User: The target is glycine cleavage system H protein.

Target sequence: MQCEDEITIGISSYAQENLGDVVYVSLPQVGDTVKEKDVIGEVESVKATSNVYSPVDGTVSAVNENLKDEPGLVNQSPEEKGWLIKVKCSEIPKGLMDEAAYKKFLE

Starting minibinder: GSSRKHKVTLKFATAVRVTFPNGKVLYELMPITFILDEEEFEEYLREVAEAENEEKGERKFLRKLIKRRR

Co-folded model of the target and the binder:
């Protein structure tokens, strides 16, 4: 699958529910090269930590600077304001789930 | 002695959400690591052992853990 555009990477609403209240987010720098499965950041909550892994090869084109002061946006608005990074990528790996498959997996 | 802590990595607890410019959304699972006390760890082991599969056991355990820690 090819991607010639900028994608936005966040965590799912289910993920933020399981993490609990996020208190710190570590993000890469704009311009960093990332490879699929690289650790590109970390989300820390009061009860858990999670490494964020890149789903793609690419170049970081934006990071959400609002998360430095308002990490709780990951909880309050995981699908809109709580995004983590944007990446310019050339190829999307196979095996990613669409929304229907993910919801079925969560059942 | 001291209170034992257990690092437990749950494989099915979280996902990266990928949004494309056209609005398409895809997901990739990513693991999350909890640090559990003895009581929580014993509950984790029980839920995994009693469950139909690892995924369901993890989700049941997670629901209980989140409720308890609120």
């Amino acid at each position: 699958m090819q991607c010639e555009d900028e994608i936005t990477i966040g965590i799912s609403s289910y993920a933020q529910e399981n993490l609990g209240d996020v208190v710190y987010v570590s993000l890469p720098q704009v311009g960093d090269t990332v490879k699929e499965k690289d650790v590109i950041g970390e989300v820390e909550s009061v009860k858990a930590t999670s490494n964020v892994y890149s789903p793609v090869d690419g170049t970081v084109s934006a990071v959400n600077e609002n998360l430095k002061d308002e990490p709780g946006l990951v909880n309050q608005s995981p699908e809109e304001k709580g995004w983590l990074i944007k990446v310019k990528c050339s190829e999307i790996p196979k095996g990613l789930m669409d929304e229907a498959a993910y919801k079925k997996f969560l059942e | 002695g001291s209170s034992r802590k257990h690092k437990v990595t749950l494989k099915f607890a979280t996902a990266v959400r990928v949004t494309f410019p056209n609005g398409k959304v895809l997901y990739e699972l990513m693991p999350i690591t909890f640090i559990l006390d003895e009581e929580e760890f014993e509950e984790y082991l029980r839920e995994v052992a009693e469950a139909e599969n690892e995924e369901k056991g993890e989700r049941k355990f997670l629901r209980k853990l989140i409720k308890r820690r609120r």

Expert: All structures and binding effects here are computed, not measured.

User: In the first round, is there any binding penalty from the binder mutations F12→Y, V16→L and F20→A?

Expert: None; the prediction is a bonus, so this becomes the parent sequence. Y12 rests against target F105, which phenylalanine only grazed, and L16 reaches target I9 where valine met P55. A20 gives up most contact with target I7 and I92. Better hydrophobic packing at 12 and 16 may outweigh that loss.

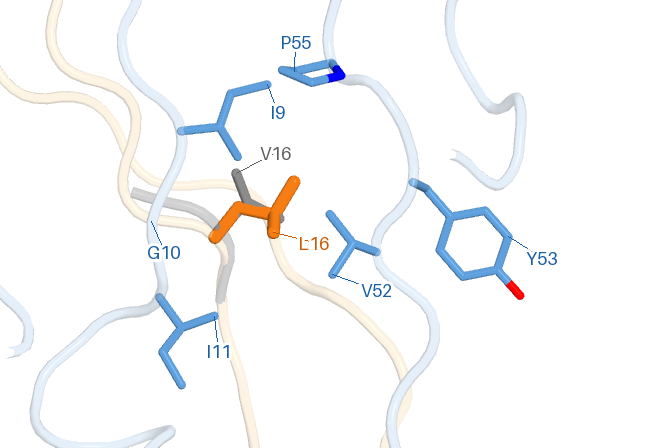
V16→L near target I9, V52 and P55, with the old side chain gray, the new one orange and target residues blue. Only one of the repeated predictions is pictured each time, with dashes for its possible hydrogen bonds; some don't hold up in repeat predictions, and the text doesn't count them.

User: Would E28→V, E55→L and R69→V likely compromise the binder's hold?

Expert: Unlikely; the predicted hold stays about the same, and the parent sequence is kept. V28 largely withdraws from target L96. On the binder's second helix, L55 and V69 still meet target F105 and K47, respectively, so making these positions hydrophobic seems to add little.

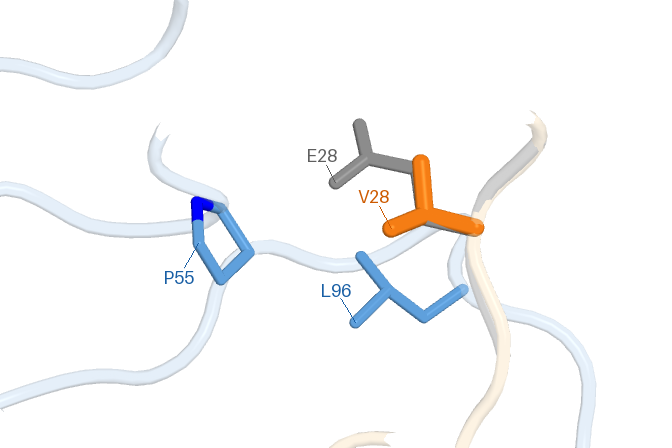
E28→V beside target P55 and L96.

User: Rate R17→A, F34→L and I66→L as a modification to binding.

Expert: Harmful, by prediction, so they are dropped. A17 keeps the strand's backbone hydrogen bond to target G10 but trades I11 and E79 for S12. L34 has little of phenylalanine's contact with target K47 and A48, while L66 still meets target N18. Lost reach at 17 or 34 is a plausible cause.

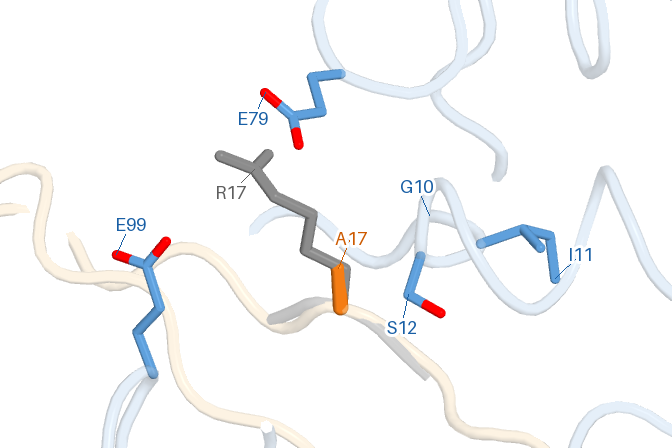
R17→A among target G10, I11, S12 and E79.

User: Verdict on V18→L, V25→H and L29→A?

Expert: Detrimental in the model; the parent sequence stands. L18 retains target I7 and P55, and position 25 stays at the fringe. A29 scarcely reaches target M97 and F105, which leucine covered, and binder E55 also loses F105. Uncovering that hydrophobic patch probably costs more than binder Y27 gains from new contacts with target M97 and E99.

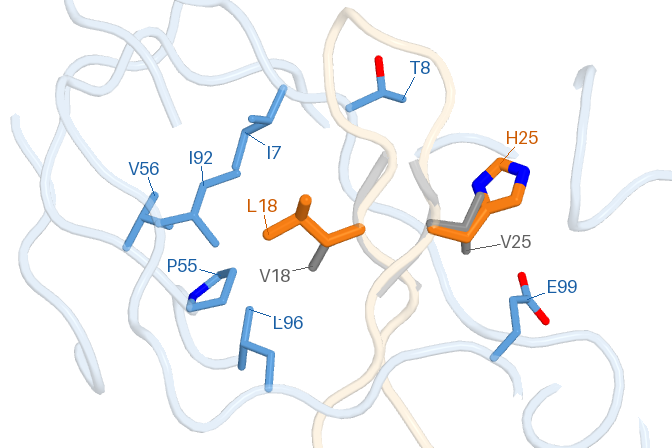
V18→L and V25→H with target I7, P55 and E99.

User: Classify the effect of P21→K and F34→H on binding as increased, decreased or unchanged.

Expert: Increased, as computed, and both join the parent sequence. Proline lay against target C3, D5 and E6; lysine, which has the backbone NH that proline lacks, forms a backbone hydrogen bond with E6. H34 leaves target K47, keeps A48 and hydrogen-bonds to the backbone of N18, which a phenyl ring cannot do. Either bond could contribute.

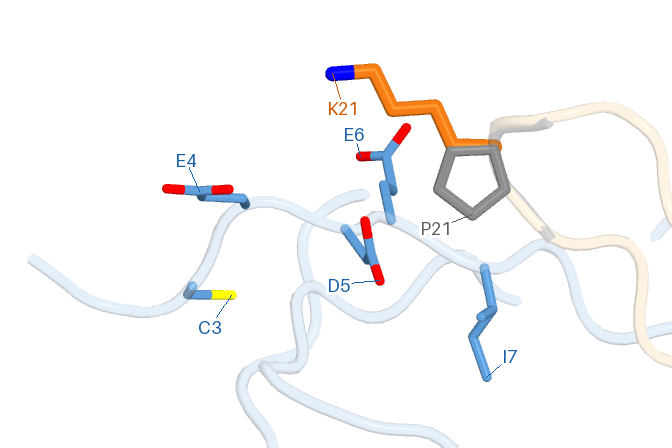
P21→K alongside target C3, D5 and E6.

User: Is binding gained or reduced with R17→K, T19→Y and I35→Y?

Expert: Predicted binding is reduced, so none is kept. K17 forms a salt bridge with target E79, Y19 adds contact with target T8, and Y35 with target A48 and T49. However, the hydrogen bonds just gained by binder K21 and H34 disappear, which may outweigh the additions.

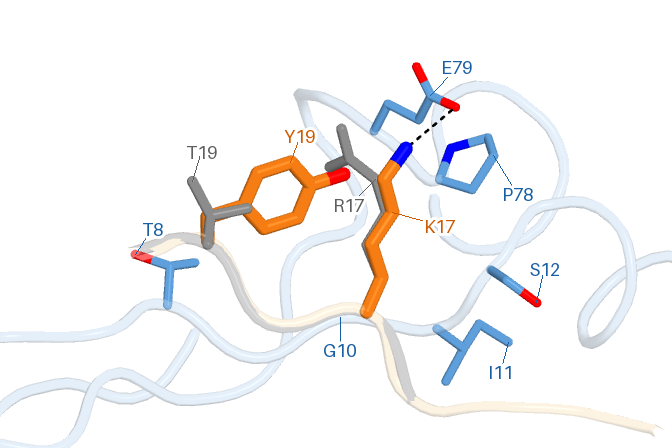
R17→K and T19→Y near target T8, G10 and E79.

User: Any binding penalty from T19→V and L26→R?

Expert: None is predicted, and no bonus either, so the parent sequence remains. V19 preserves the backbone pairing with target T8, as expected of another strand-friendly branched residue. R26 loses target I92 but stays against L96 and D98, its long stem perhaps standing in for leucine.

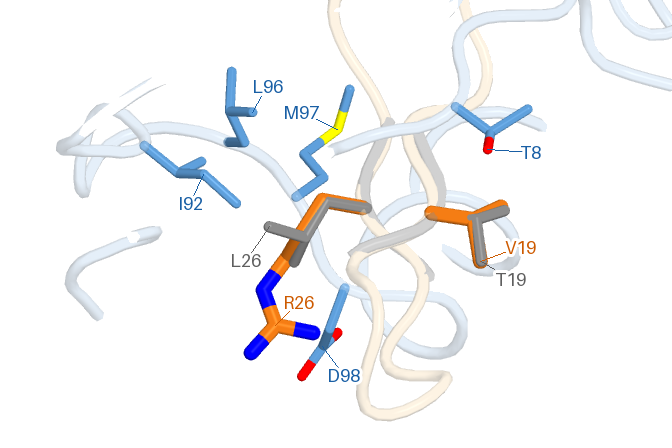
L26→R and T19→V with target T8, I92, L96 and D98.

User: Would L16→V, R17→L and T33→S likely compromise the hold?

Expert: Yes, severely in the model, and they are discarded. V16 retreats from target I9 and V52. L17 keeps arginine's neighbors but offers no charge to target E79, while S33 preserves the backbone bond to target T49. Binder K21 also loses its bond to target E6. Poorer packing and lost charge pairing may combine here.

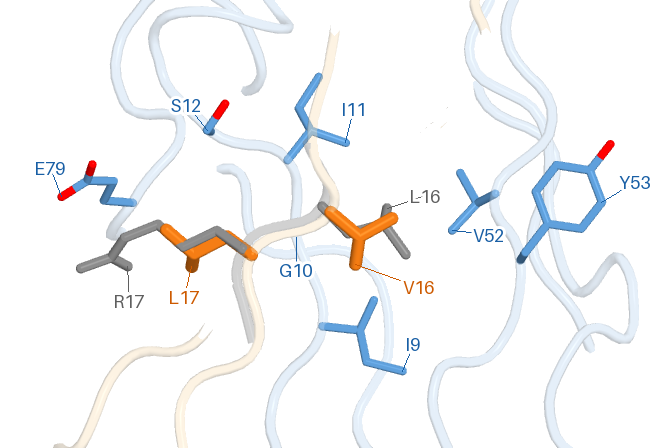
R17→L and L16→V among target I9, I11, V52 and E79.

User: How would you rate R17→H with R59→S?

Expert: Very harmful, the predictions say, so both arginines stay. H17 retains target G10, I11 and E79 but loses S12, and is probably mostly uncharged. R59 hydrogen-bonded to the backbone of target F105 and leaned on L106; serine seems too short to do either well. Binder A13 and H34 also lose their hydrogen bonds to target N18.

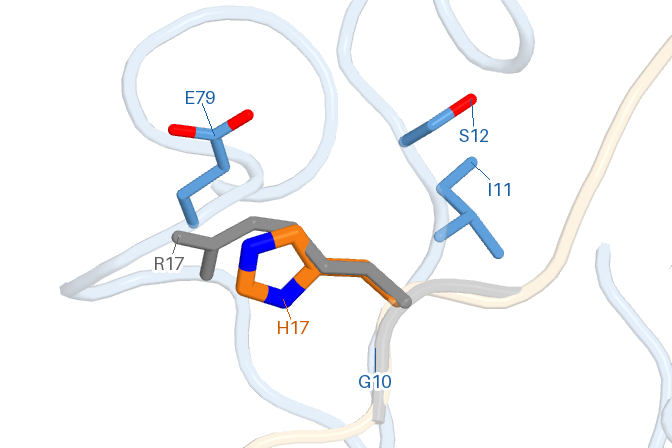
R17→H beside target G10, I11, S12 and E79.

User: Verdict on H34→F, R59→M and I66→V?

Expert: Detrimental, as modelled; the parent sequence is unchanged. F34 still touches target A48, M59 lies against target F105 and L106, and V66 keeps target N18. Missing are the hydrogen bonds from 34 and 59 to the target backbone at N18 and F105, suggesting that nonpolar contact does not replace them.

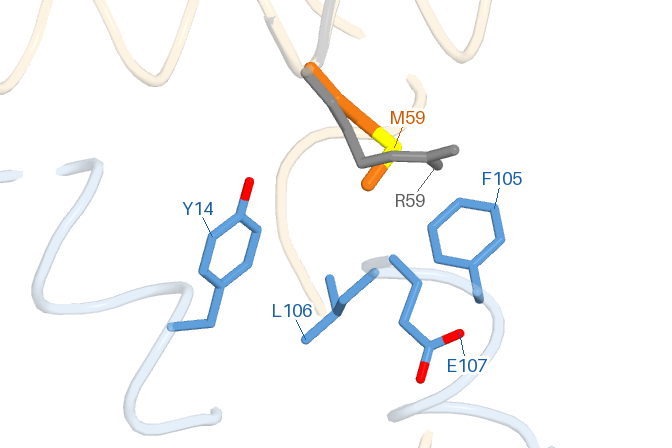
R59→M near target Y14, F105 and L106.

User: Does binding increase, decrease or stay unchanged with T14→L and R17→Q?

Expert: It is predicted to decrease sharply, so neither is adopted. L14 adds target Y14 to its neighbors, but the shorter, neutral Q17 loses target I11 and E79. Hydrogen bonds from binder A13 and H34 to target N18 vanish too. The missing arginine, a crowded loop at 14, or both could be responsible.

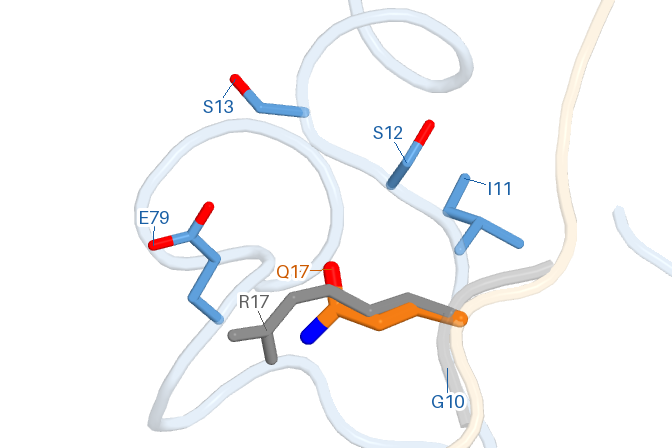
R17→Q with target G10, I11, S12 and E79.

User: Is binding gained or reduced with A13→S and V25→H?

Expert: Gained, by prediction, and both enter the parent sequence. The mutated residues' own contacts don't explain it: S13 loses alanine's backbone bond to target N18, and H25 is as peripheral as valine. Binder T14, however, gains a backbone bond to target A15 and contacts with Y102 and F105, so the loop may settle differently.

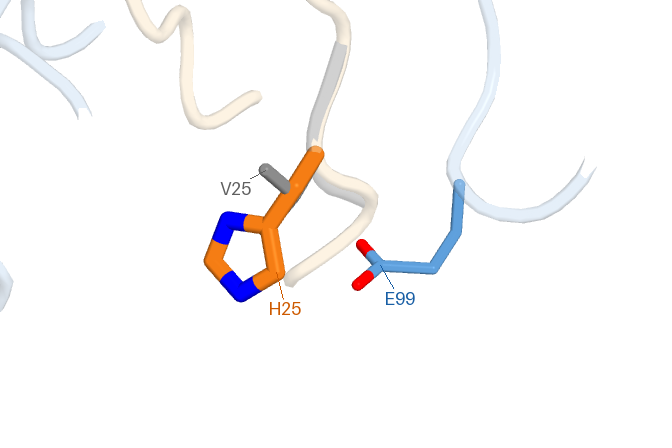
V25→H next to target E99.

User: Any binding penalty from T14→G, V18→I and T19→R?

Expert: None; a bonus is expected, and the parent sequence takes all three. G14 gives up most of threonine's contacts, while binder S13 gains a backbone bond to target N18. I18 keeps target I7 and P55 but loses L96, which binder E28 picks up. R19 still pairs with target T8, despite the like charge of nearby K86. Glycine's flexibility or isoleucine's extra bulk may help, but neither is tested alone.

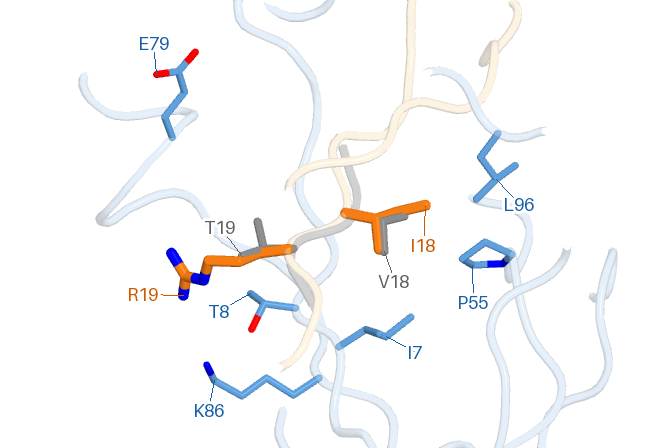
V18→I and T19→R among target I7, T8, P55 and K86.

User: Would Y27→V, M30→L and L62→Y likely compromise the hold?

Expert: Yes, the computed hold is far weaker, so they are left out. V27 keeps the backbone bond to target M97 and contact with Y102, but loses S12, D98 and the hydrogen bond to E99. L30 slips away from target I11 and S50. Y62 adds contact with target Y14, apparently too little to compensate.

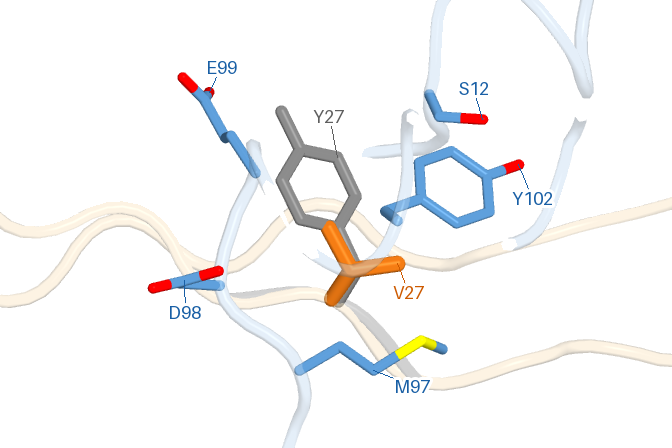
Y27→V with target S12, M97, E99 and Y102.

User: Rate the combination A15→W, H25→N and T33→F.

Expert: Strongly harmful in the predictions; none carries forward. W15 adds target Y14, M97 and F105 to alanine's contact with Y102, N25 hydrogen-bonds to target E99, and F33 stays paired with target T49. Yet binder Y12, S13 and R17 lose target F105, N18 and I11, respectively. Tryptophan may win its contacts by displacing its neighbors.

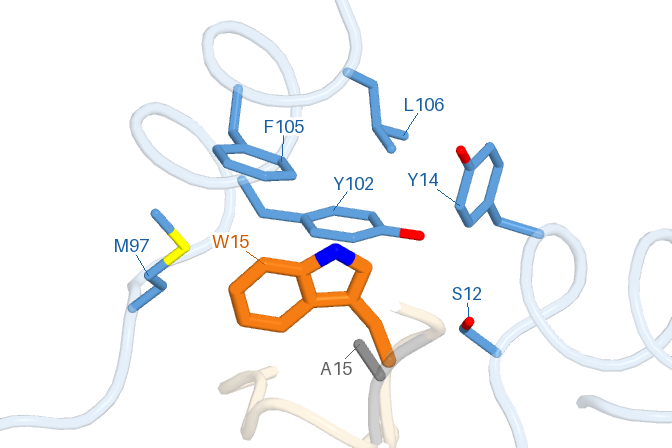
A15→W amid target Y14, M97, Y102 and F105.

User: Verdict on H25→V and E28→M?

Expert: Neutral, as computed, so the parent sequence holds. V25 moves against target E99, and M28 extends beyond target L96 to Y53 and P55. Meanwhile, binder L26 loses target I92, and binder Y27 loses target D98 and its hydrogen bond to E99. Gains and losses may cancel.

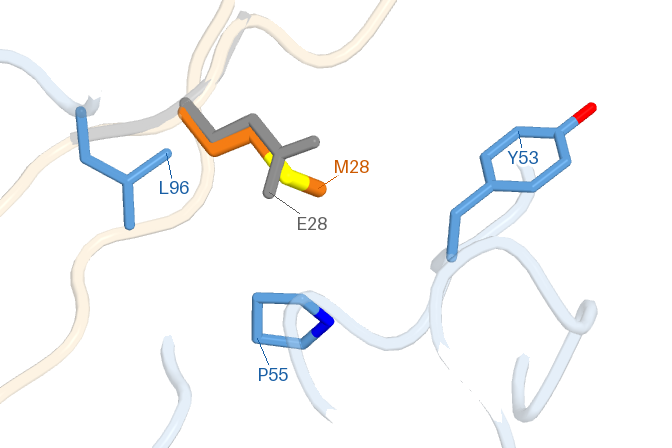
E28→M beside target Y53, P55 and L96.

User: Classify the effect of Y27→M, H34→V and R69→M on binding.

Expert: Greatly decreased in the model, so they are set aside. M27 stays against target E99 and Y102 but lacks tyrosine's hydrogen bond to E99 and its contacts with S12 and D98. V34 only brushes target A48. M69 removes a like charge near target K47, along with most of that contact. Losing the rings at 27 and 34 plausibly loosens the fit.

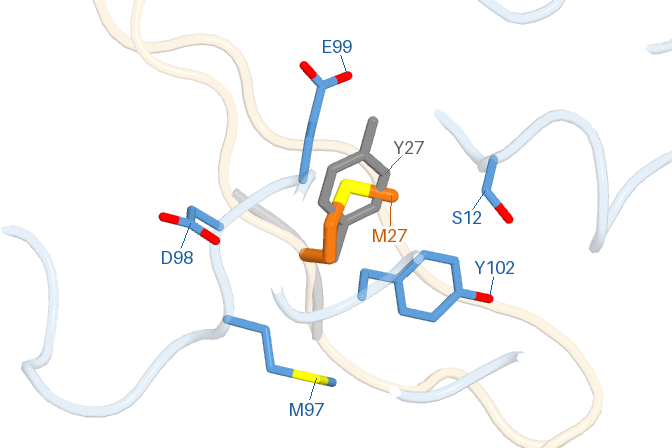
Y27→M near target S12, D98, E99 and Y102.

User: Is binding gained or reduced with Y27→L and H34→T?

Expert: Heavily reduced, by prediction, and the parent sequence stays. T34 keeps target A48 and hydrogen-bonds to the backbone of K47. L27 loses target S12, D98 and the E99 hydrogen bond, and binder L16 loses target I9. Hydrophobicity alone seems a poor substitute for tyrosine, though the mutation at 34 may share the blame.

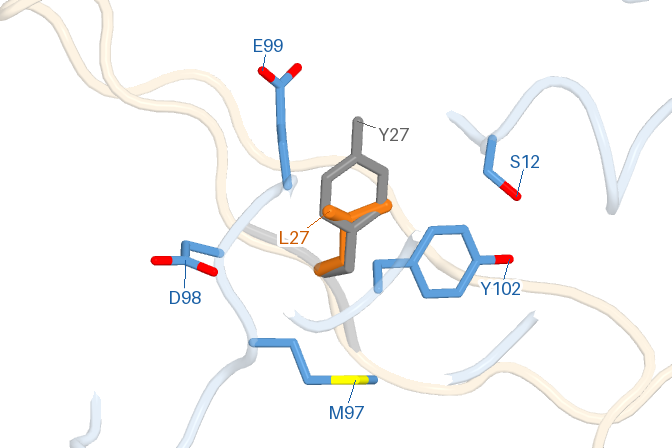
Y27→L among target S12, M97, E99 and Y102.

User: Which design is best overall?

Expert: The parent sequence from round thirteen, predicted to bind far better than the start. It carries F12→Y, A13→S, T14→G, V16→L, V18→I, T19→R, F20→A, P21→K, V25→H and F34→H.

Final sequence: GSSRKHKVTLKYSGALRIRAKNGKHLYELMPITHILDEEEFEEYLREVAEAENEEKGERKFLRKLIKRRR

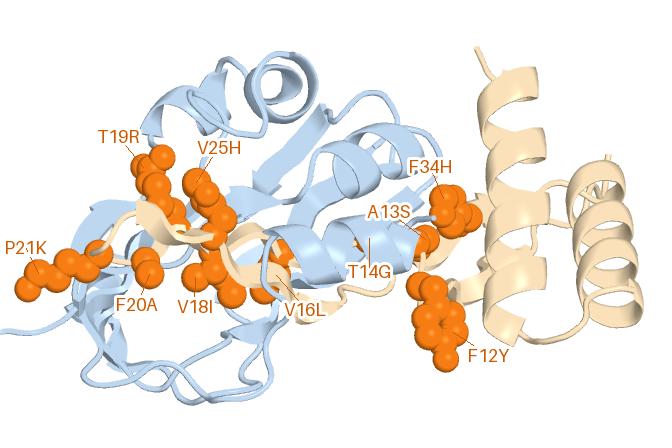
The whole final complex, with the target pale blue, the binder pale orange and side chains that differ from the start as orange spheres.

User: What does this target want from a binder?

Expert: The predictions favor strands that pair with the target's backbone: binder 15, 17 and 19 with target S12, G10 and T8, binder 27 with target M97, and binder 33 and 35 with target T49 and K47.

Side-chain preferences are inferences, since every round combines mutations. The best supported are arginine at 17, spanning target I11 and acidic E79, and tyrosine at 27, lying against target Y102 while hydrogen-bonding to E99. Every round replacing either fares worse, even with lysine at 17.

The predictions also favor substantial aliphatic residues at 16, 18 and 29, covering target I9, I7 with P55, and M97 with F105, respectively. Histidine suits 34, beside target A48, and arginine at 59 reaches the backbone of target F105. Small residues suit 13 to 15, while 19, 25 and 28 appear more tolerant.

The changes to avoid, on these predictions, are great bulk at 15, shortening 16 or 29, and trading the polar groups at 17, 27 and 59 for nonpolar contact.